Student: The target is chromosome partition protein Smc from Candidatus Lokiarchaeota.

Target sequence: MPIVTHEDAIELAKLDVEVAHLFTKIAHKINSLGSQEKKLGEMYQSYGKDLQEYLRKLRDKSKQMDVLSREEHSGVESEDVADCKKKIHDVDDQIKMIEGFYDRLKDLSLQKKGLTKKMEEYSKLVVHNAKIRKQIVMLGLKIEKSKNKMVAAESISTDEDKMKDIDREFERSNKEIYKKWDQIMDERGEVNQCWSALKDSIDEFE

Starting binder: MKREFKSAKDLADDFRREYEEKSPGDETNLFLDYKEEFLKGKITAKELGELFPFTEEDKNNPELKKMLKEFNGDDYEEVLE

In silico complex, binder last:
Amino acid sequence: MPIVTHEDAIELAKLDVEVAHLFTKIAHKINSLGSQEKKLGEMYQSYGKDLQEYLRKLRDKSKQMDVLSREEHSGVESEDVADCKKKIHDVDDQIKMIEGFYDRLKDLSLQKKGLTKKMEEYSKLVVHNAKIRKQIVMLGLKIEKSKNKMVAAESISTDEDKMKDIDREFERSNKEIYKKWDQIMDERGEVNQCWSALKDSIDEFE
Amino acid sequence: MKREFKSAKDLADDFRREYEEKSPGDETNLFLDYKEEFLKGKITAKELGELFPFTEEDKNNPELKKMLKEFNGDDYEEVLE
């Protein structure tokens, strides 16, 4: 077996702490992106409220035009009634298109909020995992220092038992991270489907 | 912020303009794709970090500053003792 010097153990520990540092930075970036996704979801929700008001106005307009068309039929030229009915159909067509767009926008907003929540949860799991990784590094160096200074075997054995407990916690943390990552990627897929449906809905307006 | 629309076309135009101004959605998808490549071993953590650097908002975030201090400061001295 190769002999690992104390200096080699310190260099490996610095490398492991650097990795934990990089994962913590990645976790913060994910949280920042989640905050941006939350803002987008809120923007889409606000847009939906404005769409509901516009739809109300269009429905009122359609009803008013329908009433006027019925009241004027008894003495009005057939051409004027036909023009009014055409305008009613045009408004009703707009209502249908906008209702479809509103439904897709609501779906997208909901999925972006779900993605945001999962990204925030993931960020917390990664930070926790990085803390455990750092604990493993620090305890490992303590054990190596104890062996190099010929500290009592019972003290080293106690620290090695603590390491086993921390390693088990690390494995559980890793499993939680993988599970949450799968949930993020699934939700991202739902967001992309909602986005595609929203774009298709808008393209129908042209 | 209350929007007024004149037609379905006006609504579509307004939504496209709003999306272009305020959507970081492509950045999120791009980051998640590269994070997946990192998990597959195709790029390093350093390369991932360089592709998605911290913004000025990130750099001024008190939580990030505290986190970096914890990794670069007191714990380093304990490790070396």
């Amino acid at each position: 077996m190769p002999i690992v010097t104390h200096e080699d153990a310190i260099e490996l520990a610095k490398l492991d702490v650097e990795v934990a540092h990089l994962f913590t930075k990645i976790a913060h970036k994910i949280n920042s992106l989640g905050s941006q996704e939350k803002k987008l979801g809120e923007m889409y929700q606000s847009y939906g409220k404005d769409l509901q008001e516009y739809l109300r106005k269009l429905r009122d307009k359609s009803k008013q035009m329908d009433v006027l068309s019925r009241e004027e039929h008894s003495g009005v030229e057939s051409e004027d009634v036909a023009d009014c009915k055409k305008k009613i159909h045009d408004v009703d067509d707009q209502i249908k298109m906008i209702e479809g767009f509103y439904d897709r926008l609501k779906d997208l907003s909901l999925q972006k909020k779900g993605l945001t929540k999962k990204m925030e949860e993931y960020s917390k799991l990664v930070v926790h995992n990085a803390k455990i990784r750092k604990q493993i590094v620090m305890l490992g160096l303590k054990i190596e220092k104890s062996k190099n200074k010929m500290v009592a075997a019972e003290s080293i054995s106690t620290d090695e038992d603590k390491m086993k407990d921390i390693d088990r916690e690390f494995e559980r943390s890793n499993k939680e991270i993988y599970k949450k990552w799968d949930q993020i990627m699934d939700e991202r897929g739902e967001v992309n489907q909602c986005w595609s449906a929203l774009k298709d809905s808008i393209d129908e307006f042209e | 912020m209350k929007r007024e629309f004149k037609s379905a076309k006006d609504l579509a135009d307004d939504f496209r303009r709003e999306y272009e101004e305020k959507s970081p959605g492509d950045e999120t998808n791009l980051f998640l794709d590269y994070k997946e490549e990192f998990l597959k071993g195709k790029i390093t953590a350093k390369e991932l970090g360089e592709l998605f650097p911290f913004t000025e908002e990130d750099k001024n975030n008190p939580e990030l500053k505290k986190m970096l201090k914890e990794f670069n400061g007191d714990d380093y001295e304990e490790v070396l003792e």

Every structure and binding outcome here is a computer prediction, not a measurement.

Briefly, what do the binder changes Y to F at position 34, K to Y at 35 and F to I at 71 do to predicted binding?

Tutor: They improve it greatly, so this mutant becomes the parent. Like the lysine, Y35 reaches the target's Y122 and W181, but its ring adds V19 and F23, plausibly covering that greasy patch better. I71 trades target V17 for V127, and position 34 makes no steady contact either way. No single change can claim the gain.

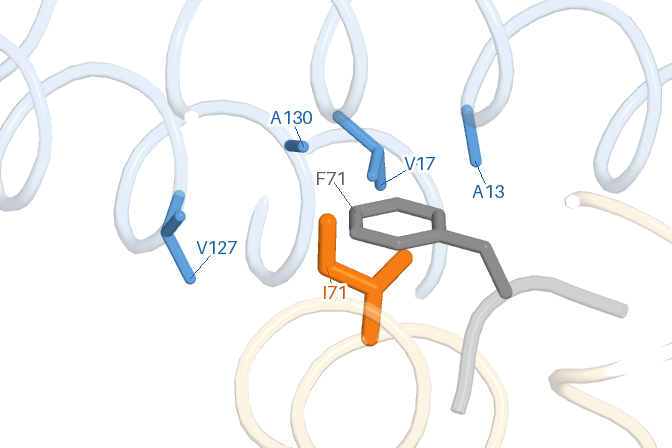
F to I at 71 near target V17, V127 and A130, with the old side chain gray, the new orange and the target blue. Here and below, any dashes link polar atoms that lie close in one sampled model; only those that persist from model to model count as bonds in the text.

Student: How does F to L at position 5, with N to L at 72, stack up against the parent?

Tutor: Roughly level in the prediction, so the parent stays. Position 5 leaves the target's M43, Y44 and Y47 for V91 and Q94, while L72 settles against target I10, A13 and K134. Losses and gains may cancel.

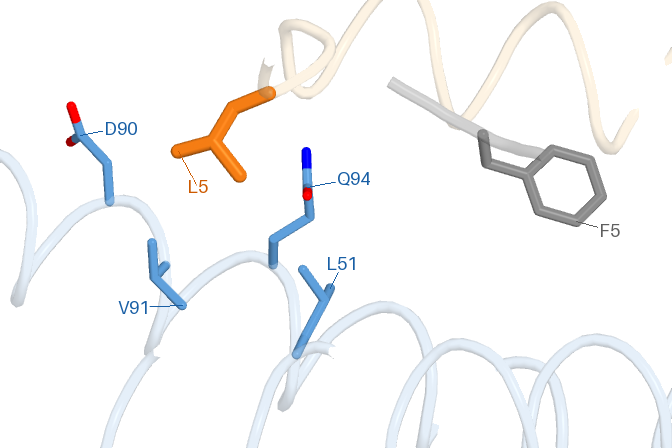
F to L at 5, near target V91 and Q94.

Student: Is the mutant with L to Y at position 32 and E to Q at 70 predicted to bind more strongly?

Tutor: No, it appears weaker and is dropped. Y32 gains target L33 and M119 but loses F23 and I184, and its neighbor D33 loses a salt bridge to target R188. The larger ring may fit poorly, though Q70, now against target V127, could also contribute.

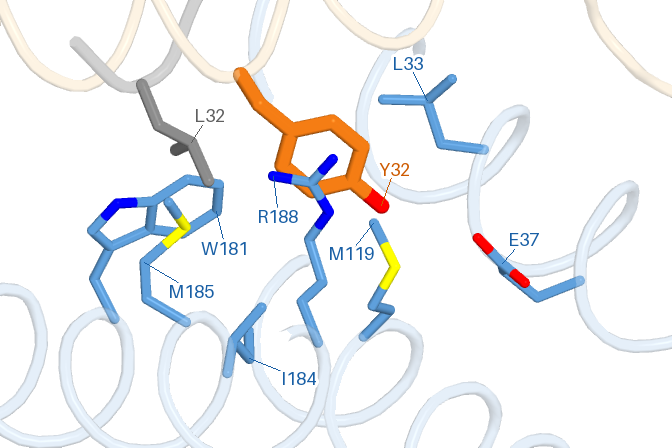
L to Y at 32, among target L33, M119, W181 and R188.

Student: Are L to F at position 11, I to F at 71 and N to D at 72 an upgrade?

Tutor: No, they are a predicted sideways move and are not kept. F71 spreads across more of the target, including K14 and V17, and D72 pairs with target K134, but position 11 loses target I98. Extra contacts need not mean a better design.

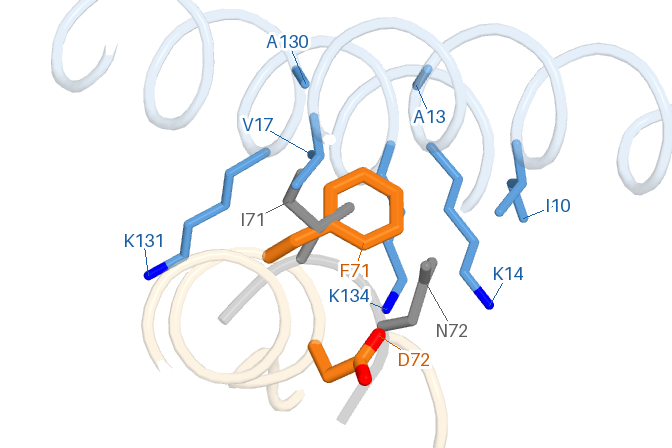
I to F at 71 and N to D at 72, near target K14, V17 and K134.

Student: With E to D at position 20, N to R at 29 and Y to R at 35, is less affinity retained?

Tutor: Yes, far less is predicted, and no reliable arrangement of the complex emerges. In the parent, which stays, position 20 has no steady partner, N29 hydrogen-bonds to target R188 and N192, and Y35 covers the greasy patch. Arginines might be repelled by R188 or ill suited to that patch, but this is inference.

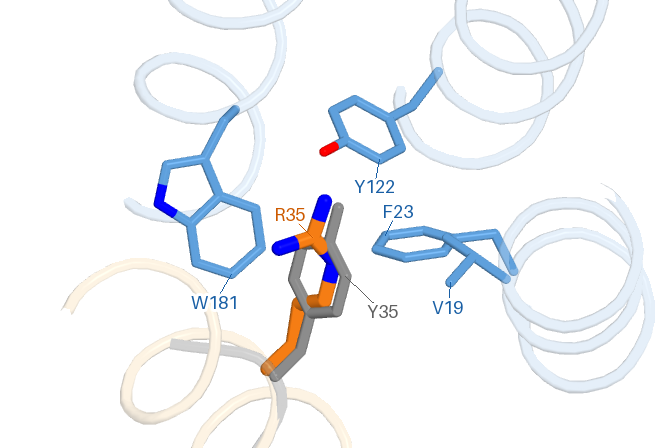
Y to R at 35, overlaid on the parent's pose near target V19, F23, Y122 and W181.

Student: In short, how does F to L at position 54 affect binding?

Tutor: It has no real predicted effect and is left behind. The binder shifts, and this loop residue moves from target E18 and H21 to K25 and K29, suggesting the ring is dispensable.

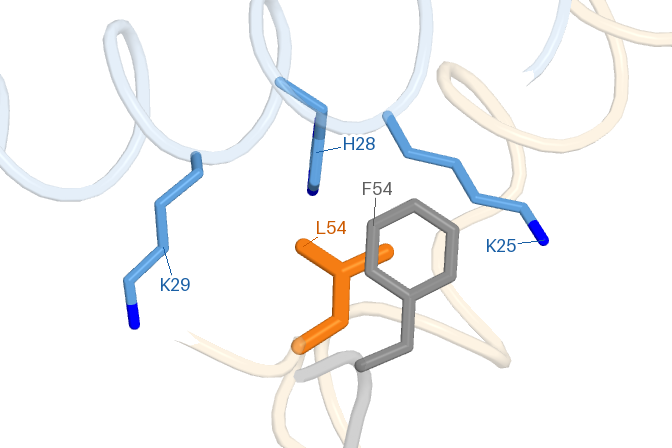
F to L at 54, near target K25, H28 and K29.

Student: Where does Y to W at position 19 stand against the parent?

Tutor: About even in the model, so tyrosine stays. Tryptophan still lies against target L33, E37 and W195 but lacks the hydrogen bonds to E37 and K112. Ring packing may matter more here than those bonds.

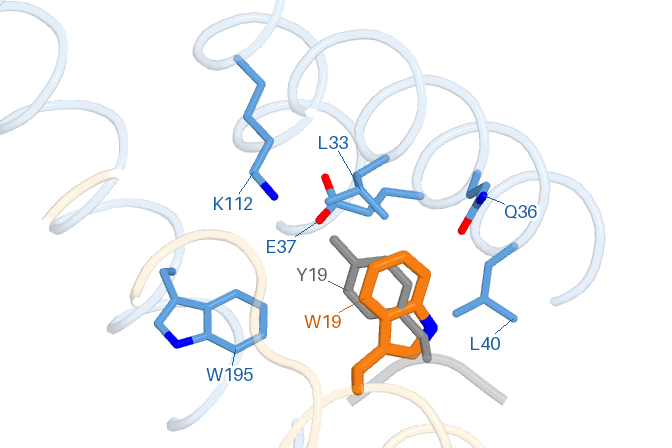
Y to W at 19, among target L33, E37, K112 and W195.

Student: Should F to Y at position 15, F to L at 31 and V to A at 79 give stronger binding?

Tutor: No, predicted binding is comparable, and the parent stands. Y15 loses target Y44 and F101 but keeps L198 and I202. L31 slides from target L22 and F23 toward K29 and I30, and A79 gives up target K14. The contacts don't explain why these losses cost so little.

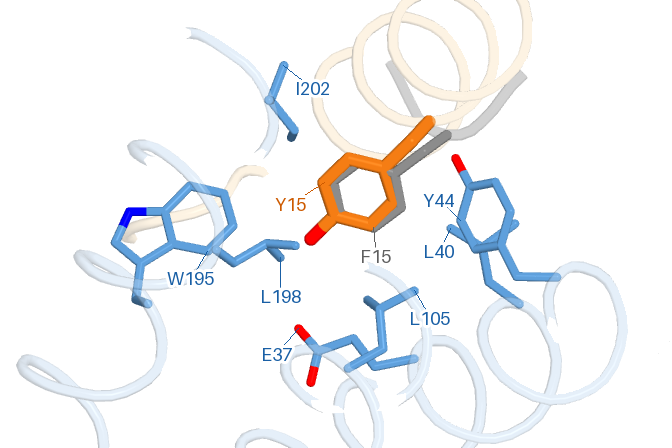
F to Y at 15, among target L40, Y44, L198 and I202.

Student: Is A to G at position 12 an upgrade?

Tutor: No, it is a predicted downgrade, so alanine stays. Its methyl group rests on target F205, whereas glycine only grazes I202 and F205, and the binder shifts. Glycine may also loosen the binder's first helix.

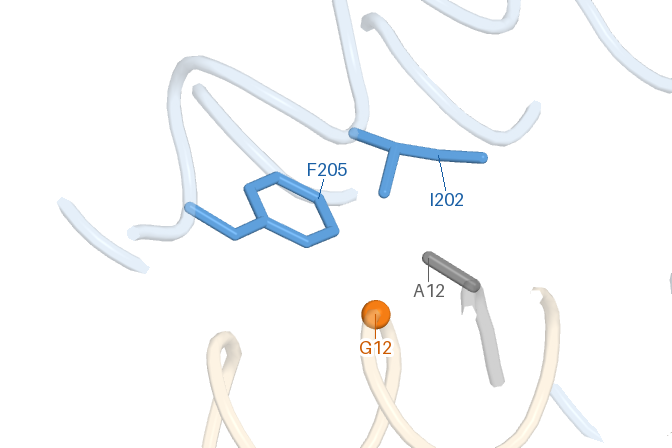
A to G at 12, near target I202 and F205.

Student: Does the mutant with D to K at position 26 and M to L at 67 hold less affinity?

Tutor: No, it is predicted to hold more and becomes the parent. L67 keeps methionine's contact with target V127 and adds V17, so a branched hydrophobic side chain may suit these valines. Position 26 has no steady partner before or after, but its charge reversal could still matter.

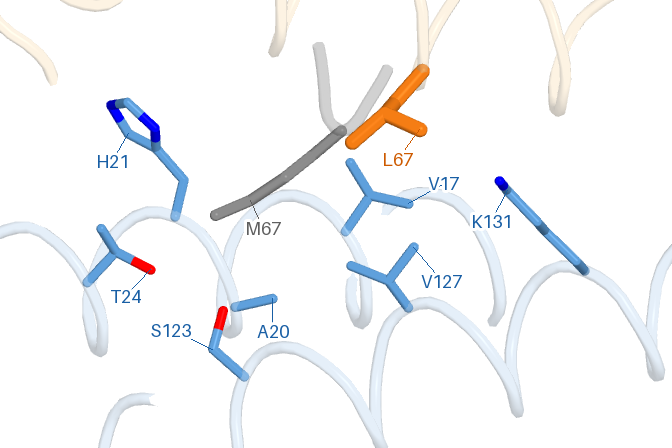
M to L at 67, near target V17 and V127.

Student: Briefly, what does V to A at position 79 do alone?

Tutor: It improves predicted binding, giving a new parent. Valine touches target L141, while alanine meets M138 and its backbone hydrogen-bonds to K145. Binder residues I71, N72 and Y76 also gain target I10. A smaller residue may let this end settle, though context matters, since A79 finds no partner in the earlier, level mutant.

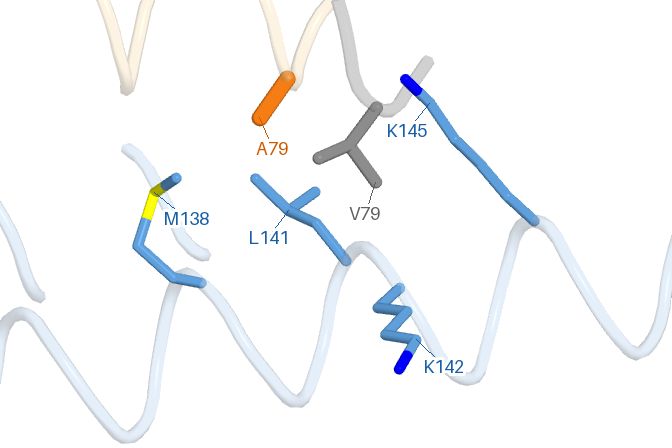
V to A at 79, near target M138, L141 and K145.

Student: How does L to V at position 32 compare with the parent?

Tutor: It falls far behind in the prediction and is discarded. Valine keeps target W181 and R188 but loses F23 and I184, and the binder shifts. This lone change suggests that leucine's reach helps seat the whole binder.

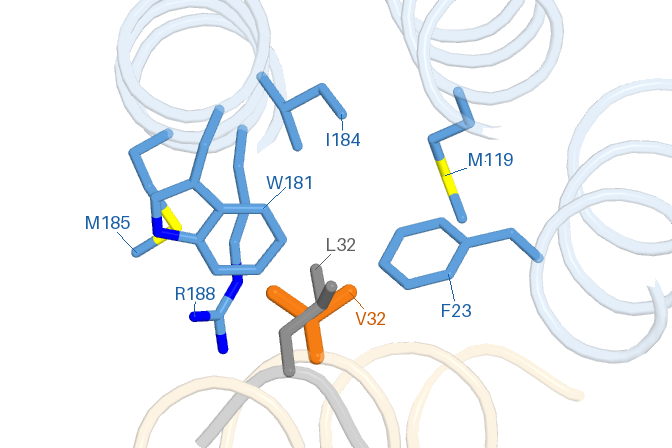
L to V at 32, near target F23, W181, I184 and R188.

Student: Are L to I at positions 32 and 64, with A to S at 79, predicted to strengthen binding?

Tutor: No, it appears far weaker, so the parent stays. I32 picks up target M185 but also misses F23 and I184, hinting that shape matters as well as size. Yet I64 loses target H21 and S79 loses M138 and K145, so any of them could be responsible.

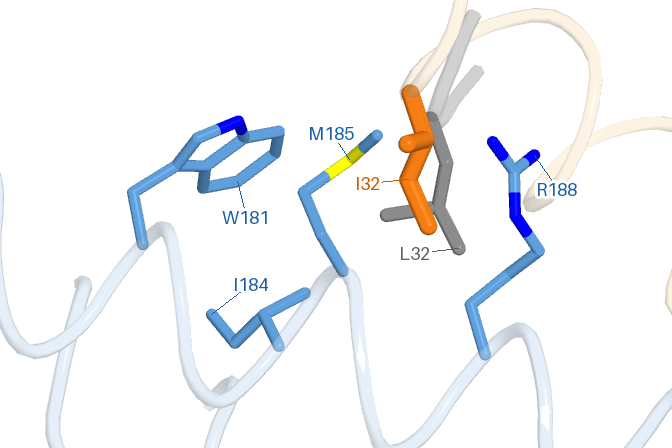
L to I at 32, near target W181, I184, M185 and R188.

Student: Would G to N at position 25, D to P at 33 and Y to S at 76 be an upgrade?

Tutor: No, the model gives a large downgrade, and none is kept. Position 25 loses only faint contacts, but P33 forfeits the salt bridge to target R188 and may distort its helix. S76 gives up tyrosine's hydrogen bond to target H6 and its packing on I10, V137 and L141. The binder also shifts.

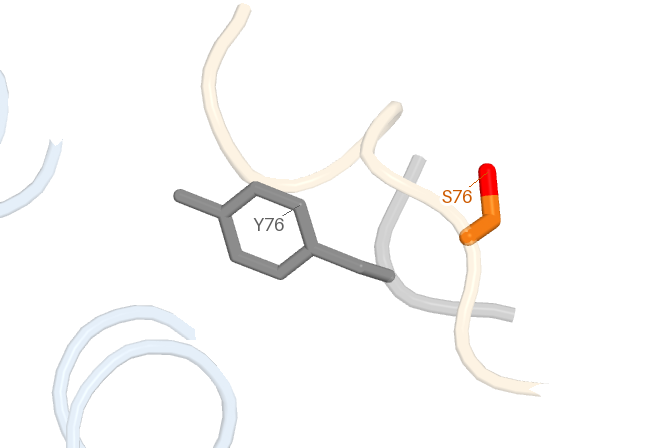
Y to S at 76, with the parent overlaid on the mutant's pose.

Student: Do S to T at position 7, L to M at 32 and F to Y at 52 leave less affinity?

Tutor: Yes, much less by prediction, so they are dropped. T7 loses a backbone hydrogen bond to target Y47, and Y52 only brushes target L22, where phenylalanine packs. M32, though hydrophobic, exchanges target F23 and I184 for M185.

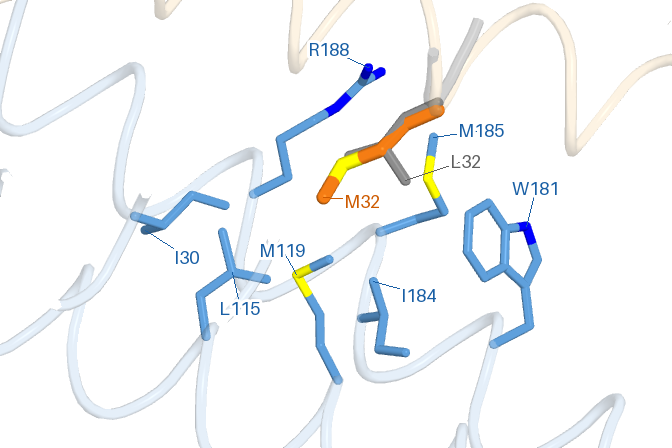
L to M at 32, near target W181, I184, M185 and R188.

Student: In brief, how do A to R at position 12, E to K at 27 and L to M at 32 affect binding?

Tutor: They impair predicted binding, and the parent stands. R12 gains a salt bridge to target E206 but leaves F205, K27 loses glutamate's pairing with target K29, and M32 again misses F23 and I184. Their separate effects are unknown.

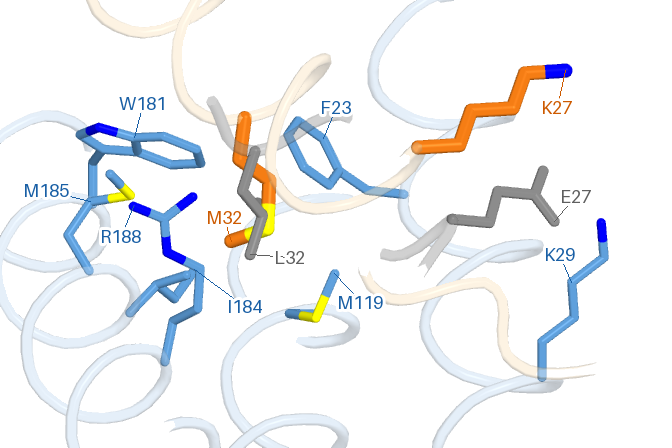
L to M at 32 and E to K at 27, near target F23, K29, W181 and R188.

Student: Which design is best overall?

Tutor: The current parent, confidently modelled and predicted to bind far better than the start. It carries K26, F34, Y35, L67, I71 and A79.

Final binder: MKREFKSAKDLADDFRREYEEKSPGKETNLFLDFYEEFLKGKITAKELGELFPFTEEDKNNPELKKLLKEINGDDYEEALE

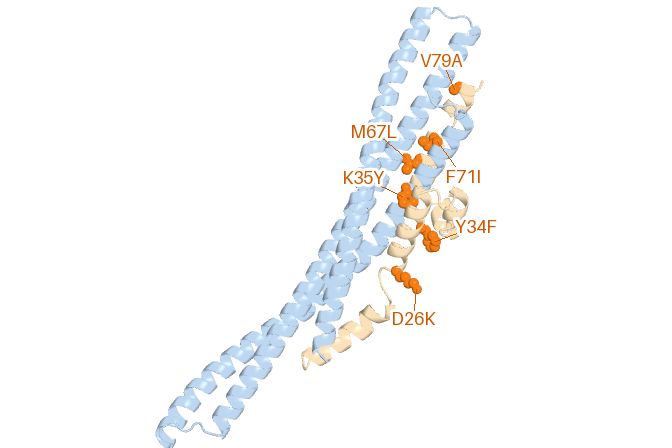
The final complex, with the target pale blue, the binder pale orange and the changed side chains as orange spheres.

Student: What does this target want from a binder?

Tutor: The predictions favor well-fitted hydrophobic side chains along its helices. The clearest case is binder L32 against target F23, W181, I184 and R188: every replacement loses F23 and I184 and fares worse, though only valine is tried alone. Lone changes also favor alanine over glycine at 12, beside target F205, and alanine over valine at 79, in the later parent.

Grouped changes point less firmly to binder Y35 on target V19, F23 and W181, L67 on the target's valines, and Y76 near target I10. They also support keeping binder E27 opposite target K29, and N29 and D33 opposite target R188.

Binder positions 19 and 54 tolerate the similar residues tried. The predictions argue against replacing L32, putting glycine or proline in the contacting helices, and placing positive charges opposite the target's K29 and R188.